# Designing an antibody Fv against the HicA toxin

The target was the HicA toxin of a Bacteroidota toxin-antitoxin system.

Target sequence: MSTRHLRNISISQFESFLELALCQFKKNEKGHCQYTRADLNRPIVFQNHIDPIPEFIVKNLLRLFPYSKDDYFDILEGTKIVNRKSLKVFELINKKVSD

Starting Fv, with each chain numbered sequentially: VH: QVQLQQSDAELVKPGASVKISCKASGYEFPPPIRHWVKQKPEQGLEWIGYIIRYNGYPKYNEKFKGKATLTADKSSSTAYMQLNSLTSEDSAVYFCKMLSGFYWGQGTTLTVSS VL: DIVMTQSQKFMSTSLGNRVSVTCKASQNIGSLIAWFQQKPGQSPKTLIYSSSYRISGVPDRFTGSGSGTDFTLTINNVQSEDLAEYFCQQIGSQPPTFGGGTKLEIK

All structures and changes in binding described here came from computation, not experiment.

## The heavy-chain loops and CDR-L2

The first design combined heavy-chain p.Ile33Val with light-chain p.Tyr53Ile and ranked lower than the start. Ile33 had rested against target Ser16, Glu19 and Leu20, while Tyr53 had lain along target Phe25 to Lys27 and hydrogen-bonded to the Asn28 backbone. Both replacements were smaller and may have covered less surface, but the complex could not be modelled reliably.

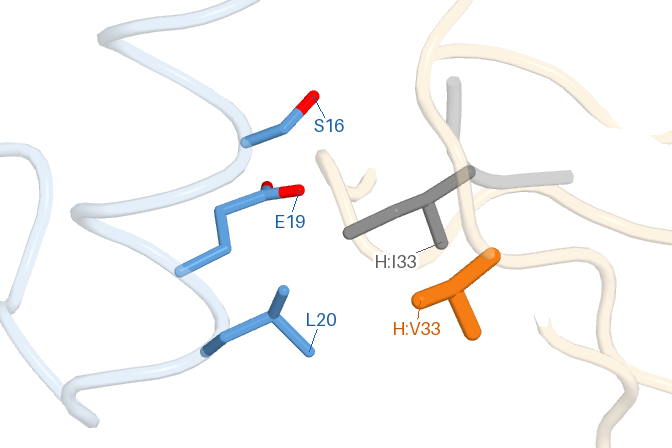
Heavy-chain p.Ile33Val beside target Ser16, Glu19 and Leu20, with the old side chain gray, the new one orange and the target blue. The close-ups each come from a single predicted structure, whose polar contacts are dashed; the text counts only contacts that most of the models share.

Heavy-chain p.Leu99Arg with light-chain p.Gly92Leu was predicted to be damaging. Leu99 had leaned on target Glu19, and Gly92 had grazed target Arg84. Arginine might have paired with the glutamate, but no dependable pose emerged, and the added bulk at either site could have interfered.

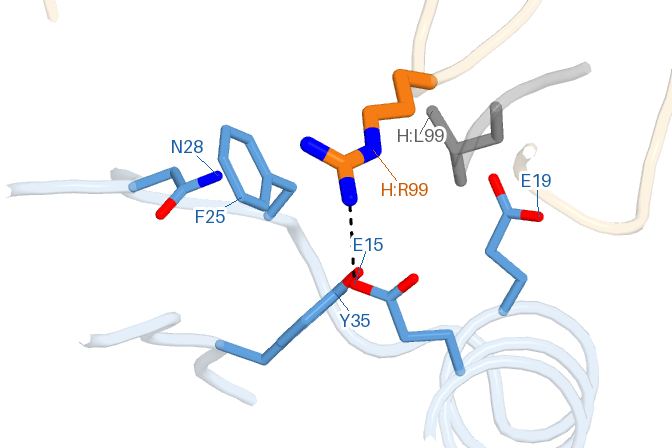
Heavy-chain p.Leu99Arg near target Glu15, Glu19 and Phe25.

With heavy-chain p.Tyr54Asp and light-chain p.Tyr53Asn, predicted affinity fell. Tyr54 had hydrogen-bonded to target Gln13 and touched target Leu76. Short polar side chains probably could not replace the broad aromatic surfaces at both sites, although the pose was too uncertain to tell.

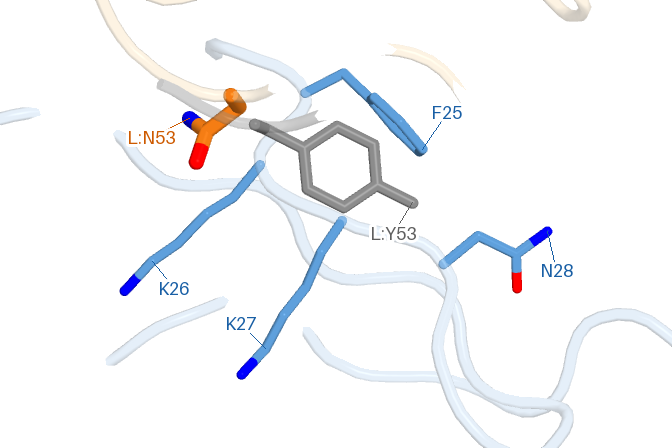
Light-chain p.Tyr53Asn beside target Phe25 to Asn28.

Pairing heavy-chain p.Pro32Thr and p.Tyr54Phe also ranked worse. The first removed a rigid ring from beside target Ser16, and the second removed the hydroxyl available to target Gln13. Without a trustworthy model, neither could be singled out.

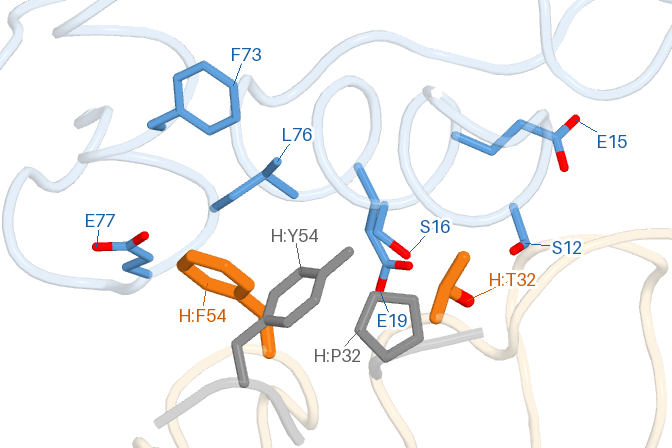
Heavy-chain p.Pro32Thr and p.Tyr54Phe laid onto the earlier pose, near target Ser12, Ser16 and Leu76.

## CDR-L1 and the heavy-chain flank

Heavy-chain p.Phe29Ser with light-chain p.Leu32Tyr ranked higher and became the running best. Leu32 had contacted target Gln24, whereas tyrosine reached target Leu22, Arg84 and Phe90 and hydrogen-bonded to the Leu22 backbone. Ser29 gave up the phenylalanine's contacts with target Ser10 and Ser12 and only brushed Glu15. The tyrosine, offering both a ring and a polar tip, seemed the likelier source of the gain.

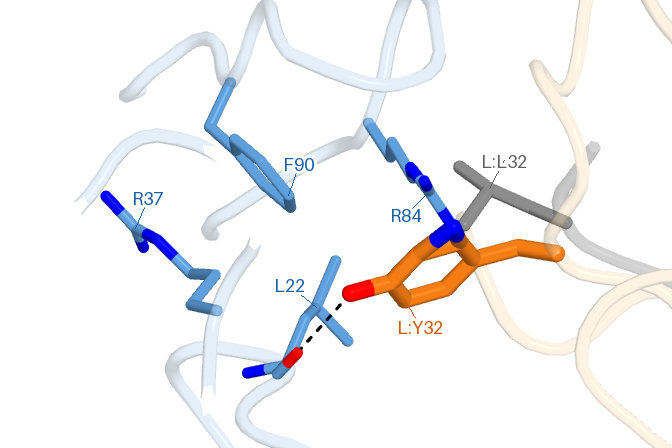
Light-chain p.Leu32Tyr near target Leu22, Arg84 and Phe90, with the old binder laid onto the new pose.

When light-chain p.Tyr32Leu and p.Gly92Arg were introduced, predicted affinity fell sharply. No reliable pose was found. Leucine lacked the ring and hydroxyl, and Gly92 had shared a backbone hydrogen bond with target Arg84, where another arginine might bring crowding and charge repulsion.

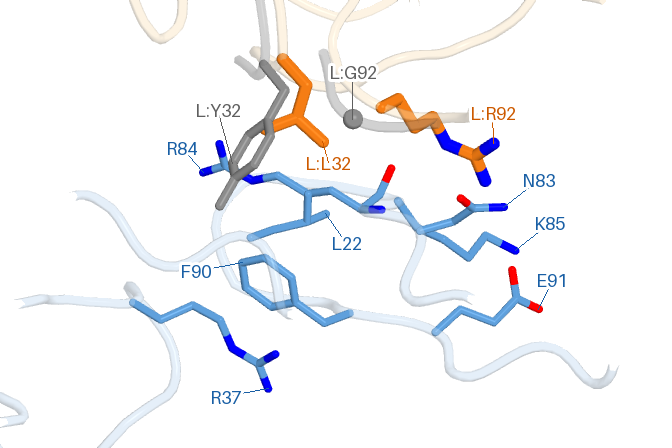
Light-chain p.Tyr32Leu and p.Gly92Arg laid onto the earlier pose, near target Leu22, Arg84 and Phe90.

Heavy-chain p.His35Arg and p.Lys59His together ranked below the running best. Arg35 replaced a hydrogen bond to target Glu19 with a salt bridge, and His59 settled against target Gly78, which the lysine had only skimmed. These apparently favorable contacts did not explain the loss.

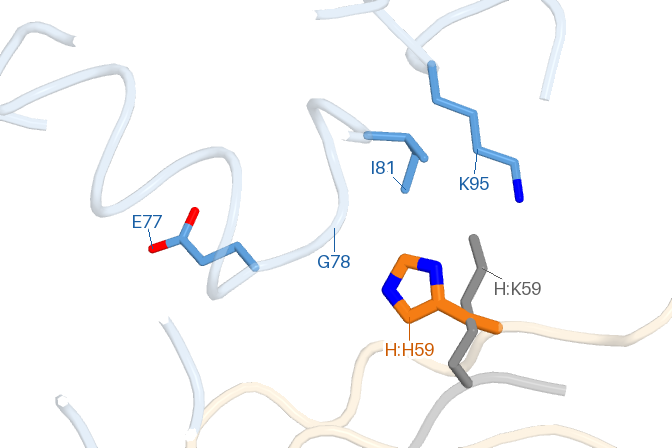
Heavy-chain p.Lys59His near target Glu77, Gly78 and Ile81.

The modelled interface improved with light-chain p.Gly30Ala and p.Tyr53Asn, and both were carried forward. Ala30 lightly touched target Arg84 and Leu87. Position 53 had already lost steady target contact, so the tyrosine was probably dispensable by then. Elsewhere, light-chain Asn28 gained hydrogen bonds to target Arg84 and heavy-chain Asn55 bonded to the target Leu76 backbone, although light-chain Tyr32 left target Phe90. Alanine, being less flexible than glycine, may have steadied CDR-L1.

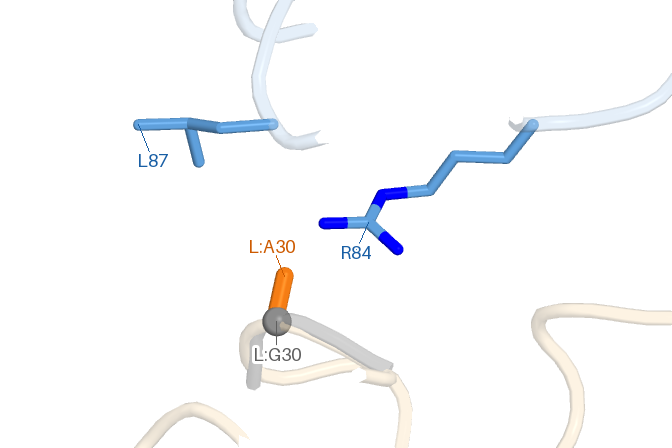
Light-chain p.Gly30Ala near target Arg84 and Leu87, with the old binder laid onto the new pose.

A design carrying heavy-chain p.Tyr54Asp and light-chain p.Ala30Glu ranked worse. Glu30 formed a salt bridge with target Arg84, but Asp54 scarcely reached target Gln13, against which the tyrosine had rested. Light-chain Asn28 also lost its side-chain bond to Arg84, and heavy-chain Asn55 its bond to target Leu76. The new charge pair apparently did not repay those losses.

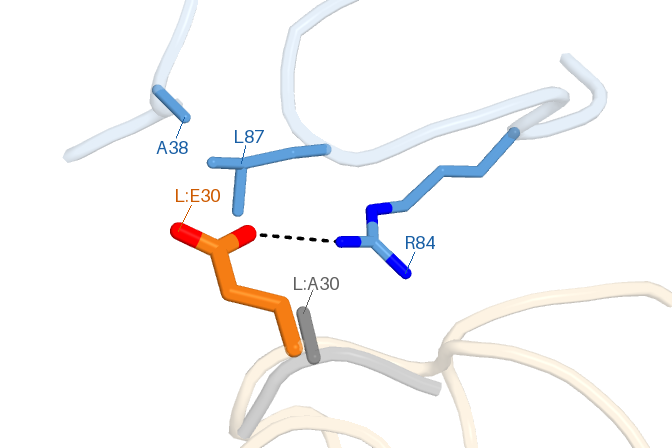
Light-chain p.Ala30Glu beside target Arg84 and Leu87.

## CDR-H2 and CDR-H3

Under heavy-chain p.Ile52Val and p.Asn55Ile, the modelled interface deteriorated. Val52 kept slight contact with target Leu20 and Leu76 but no longer reached Ser16. Ile55 lay against target Leu76 and Glu77, yet its hydrocarbon side chain could not reproduce the asparagine's hydrogen bond to the Leu76 backbone, a plausible cost.

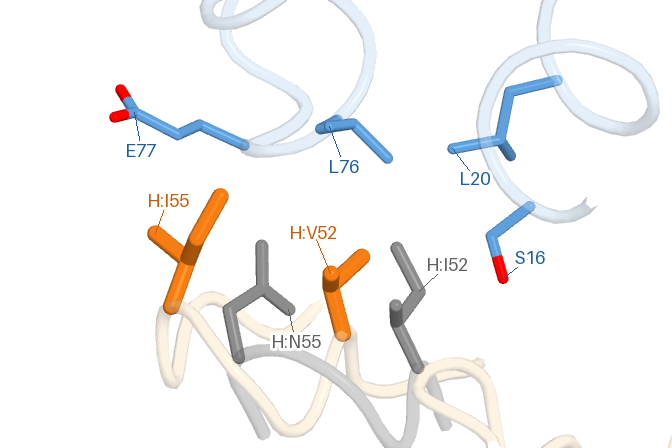
Heavy-chain p.Asn55Ile and p.Ile52Val near target Ser16, Leu20, Leu76 and Glu77.

Heavy-chain p.Arg53Thr with p.Leu99Lys was predicted to be tolerated, ranking about level with the running best, and was not kept. Thr53 lost a marginal contact with target Ser12. Lys99 only grazed target Glu19, forming no salt bridge despite its charge, while light-chain Tyr32 regained target Phe90. These small shifts may have cancelled out.

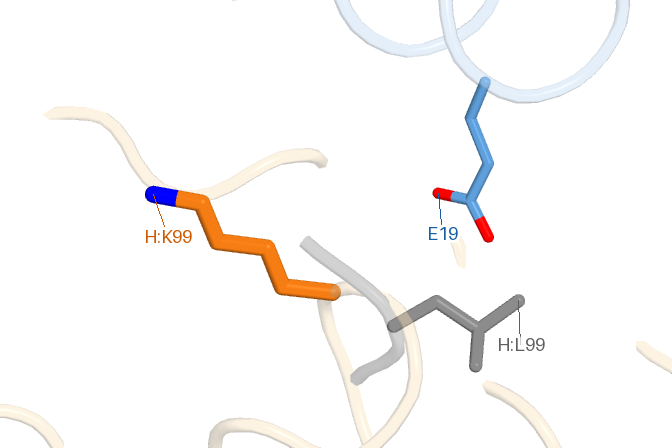
Heavy-chain p.Leu99Lys beside target Glu19.

## The light chain around target Gln24

Light-chain p.Ala30Met and p.Ser31Asn lowered predicted affinity. Methionine made fuller contact with target Arg84 and Leu87. Asn31 kept a side-chain hydrogen bond to target Gln24, but the bond made by the Ser31 backbone disappeared, suggesting that larger residues had nudged the loop out of position.

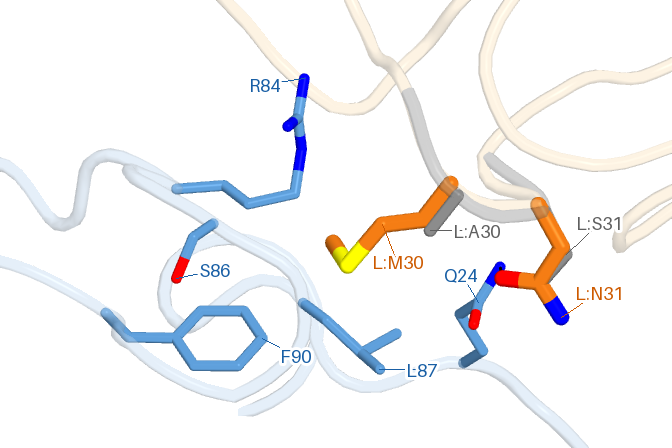
Light-chain p.Ala30Met and p.Ser31Asn near target Gln24, Arg84 and Leu87.

Light-chain p.Tyr32Phe plus p.Ser50Arg ranked far lower. Phenylalanine still met target Gln24 and Arg84 but, lacking the hydroxyl, lost the hydrogen bond to Leu22. Arg50 pressed against Gln24 without the serine's hydrogen bond. Bonds from light-chain Asn28 and the Ser31 backbone vanished too, so this polar network seemed interdependent.

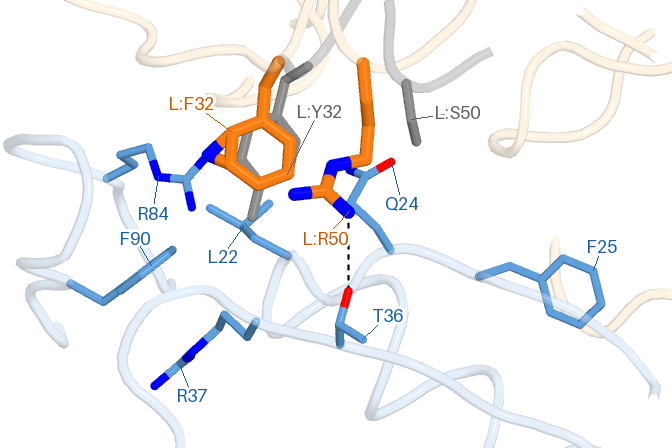
Light-chain p.Tyr32Phe and p.Ser50Arg near target Leu22, Gln24 and Arg84.

The combination of heavy-chain p.Ser100Pro and light-chain p.Tyr32Lys was predicted to be severely damaging. Ser100 had only skimmed target Glu19 and Tyr35, but proline could have distorted CDR-H3. Lysine removed the ring lying against target Leu22, Gln24 and Arg84 and brought a positive charge near that arginine. The model was too uncertain to test either idea.

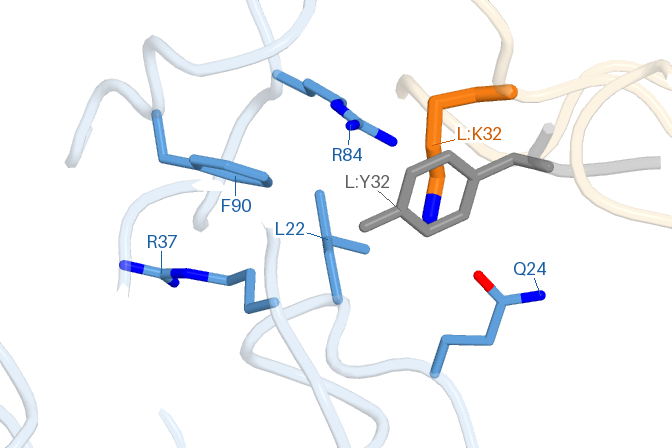
Light-chain p.Tyr32Lys near target Leu22, Gln24 and Arg84.

## Around target Ser12, Ser16 and Leu20

Heavy-chain p.Ile52Asp with p.Leu99Gly ranked much worse. Asp52 hydrogen-bonded to target Ser16 but gave up light contacts with Leu20 and Leu76, whose nonpolar side chains would poorly accommodate a charge. Gly99 retained little of the leucine's contact with target Glu19 and may have loosened its loop.

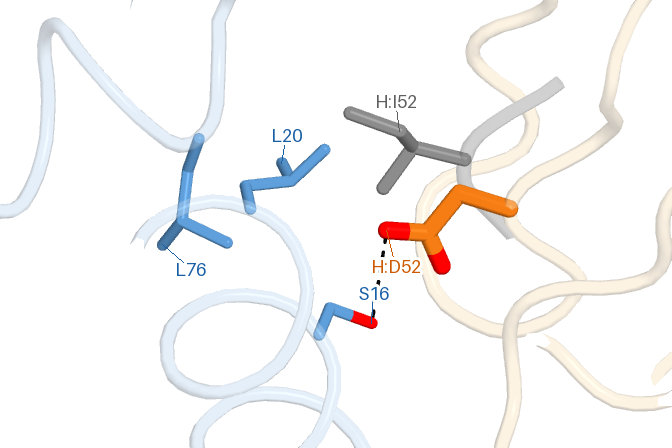
Heavy-chain p.Ile52Asp near target Ser16, Leu20 and Leu76.

Heavy-chain p.Pro32Ser and p.Tyr57Phe were predicted to be advantageous and joined the running best. Pro32 had rested on target Glu15 and Ser16, whereas Ser32 met Ser12 and hydrogen-bonded to it through its own backbone. Unlike proline, serine has an amide hydrogen to donate, which may explain the gain. Phe57 kept the tyrosine's contact with target Glu77, suggesting that the hydroxyl was unnecessary.

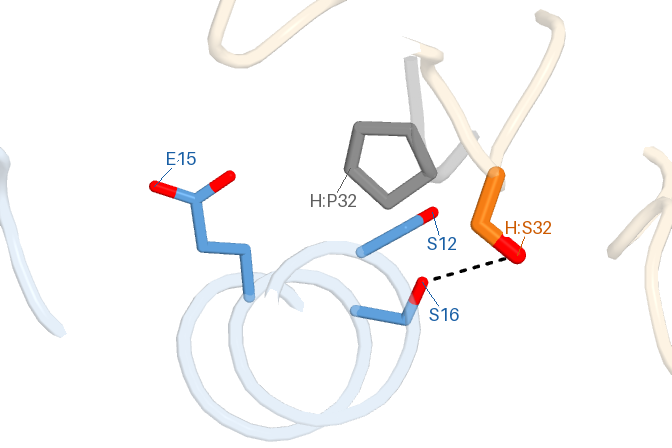
Heavy-chain p.Pro32Ser near target Ser12, Glu15 and Ser16.

Predicted affinity fell steeply with heavy-chain p.Ile52Val and light-chain p.Gly92Ala. Both sites still touched the target only lightly, Val52 around Leu20 and Leu76, and Ala92 around Leu22 and Arg84. However, light-chain Ser31 lost its bonds to target Gln24, and Asn28 its side-chain bond to Arg84. Light-chain Ala30 and Tyr32 gained contact with target Leu87 and Phe90, evidently without compensating. Even a methyl group at position 92 may have displaced neighboring CDR-L1, although the valine's share was not separated.

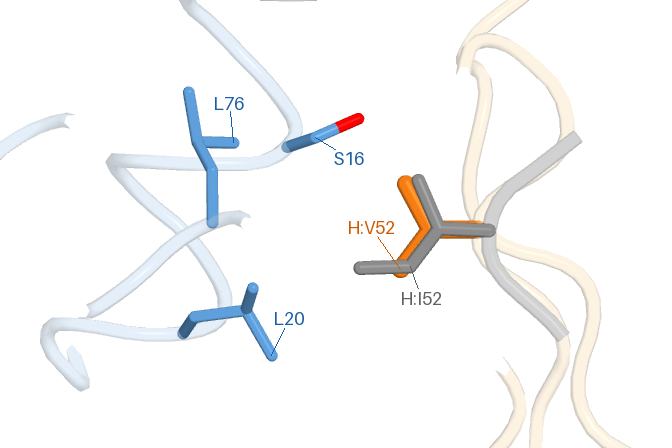
Heavy-chain p.Ile52Val near target Ser16, Leu20 and Leu76.

## The complex and the target's preferences

The best design overall carried heavy-chain p.Phe29Ser, p.Pro32Ser and p.Tyr57Phe with light-chain p.Gly30Ala, p.Leu32Tyr and p.Tyr53Asn. It ranked far higher than the start, and its interface was modelled with confidence.

Its sequence: VH: QVQLQQSDAELVKPGASVKISCKASGYESPPSIRHWVKQKPEQGLEWIGYIIRYNGFPKYNEKFKGKATLTADKSSSTAYMQLNSLTSEDSAVYFCKMLSGFYWGQGTTLTVSS VL: DIVMTQSQKFMSTSLGNRVSVTCKASQNIASYIAWFQQKPGQSPKTLIYSSSNRISGVPDRFTGSGSGTDFTLTINNVQSEDLAEYFCQQIGSQPPTFGGGTKLEIK

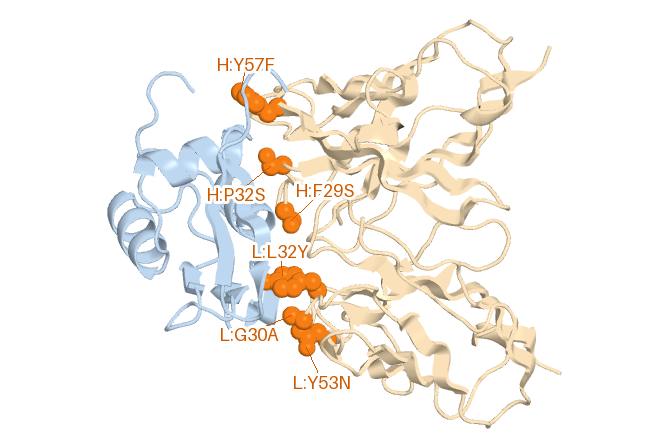
The whole complex, with the target pale blue, the binder pale orange and side chains that differ from the start as orange spheres.

Because mutations came in pairs, preferences at single positions remained inferences. On the light chain, the predictions favored tyrosine at 32, with its ring against target Leu22, Gln24 and Arg84 and a hydrogen bond to the Leu22 backbone. Around it they favored compact polar residues, namely Asn28 for target Arg84 and Ser31 and Ser50 for target Gln24, with small Ala30 and Gly92 leaving room. Light-chain Tyr49 covered target Phe25 and bonded to the Lys26 backbone.

On the heavy chain, they favored backbone hydrogen bonds from Pro30 and Ser32 to target Ser12, nonpolar Ile33, Ile52 and aromatic Tyr50 around target Leu20, and His35 and Leu99 at target Glu19. Aromatic rings at 54 and 57 covered target Gln13, Leu76 and Glu77, while Asn55 bonded to the Leu76 backbone.

The predictions argued against replacing light-chain Tyr32, enlarging light-chain Gly92, or putting aspartate at heavy-chain 52 or 54. Designs that added a salt bridge to target Glu19 or Arg84 ranked lower, as did those that gained nonpolar contact at the expense of the hydrogen bonds to Gln24 and Arg84.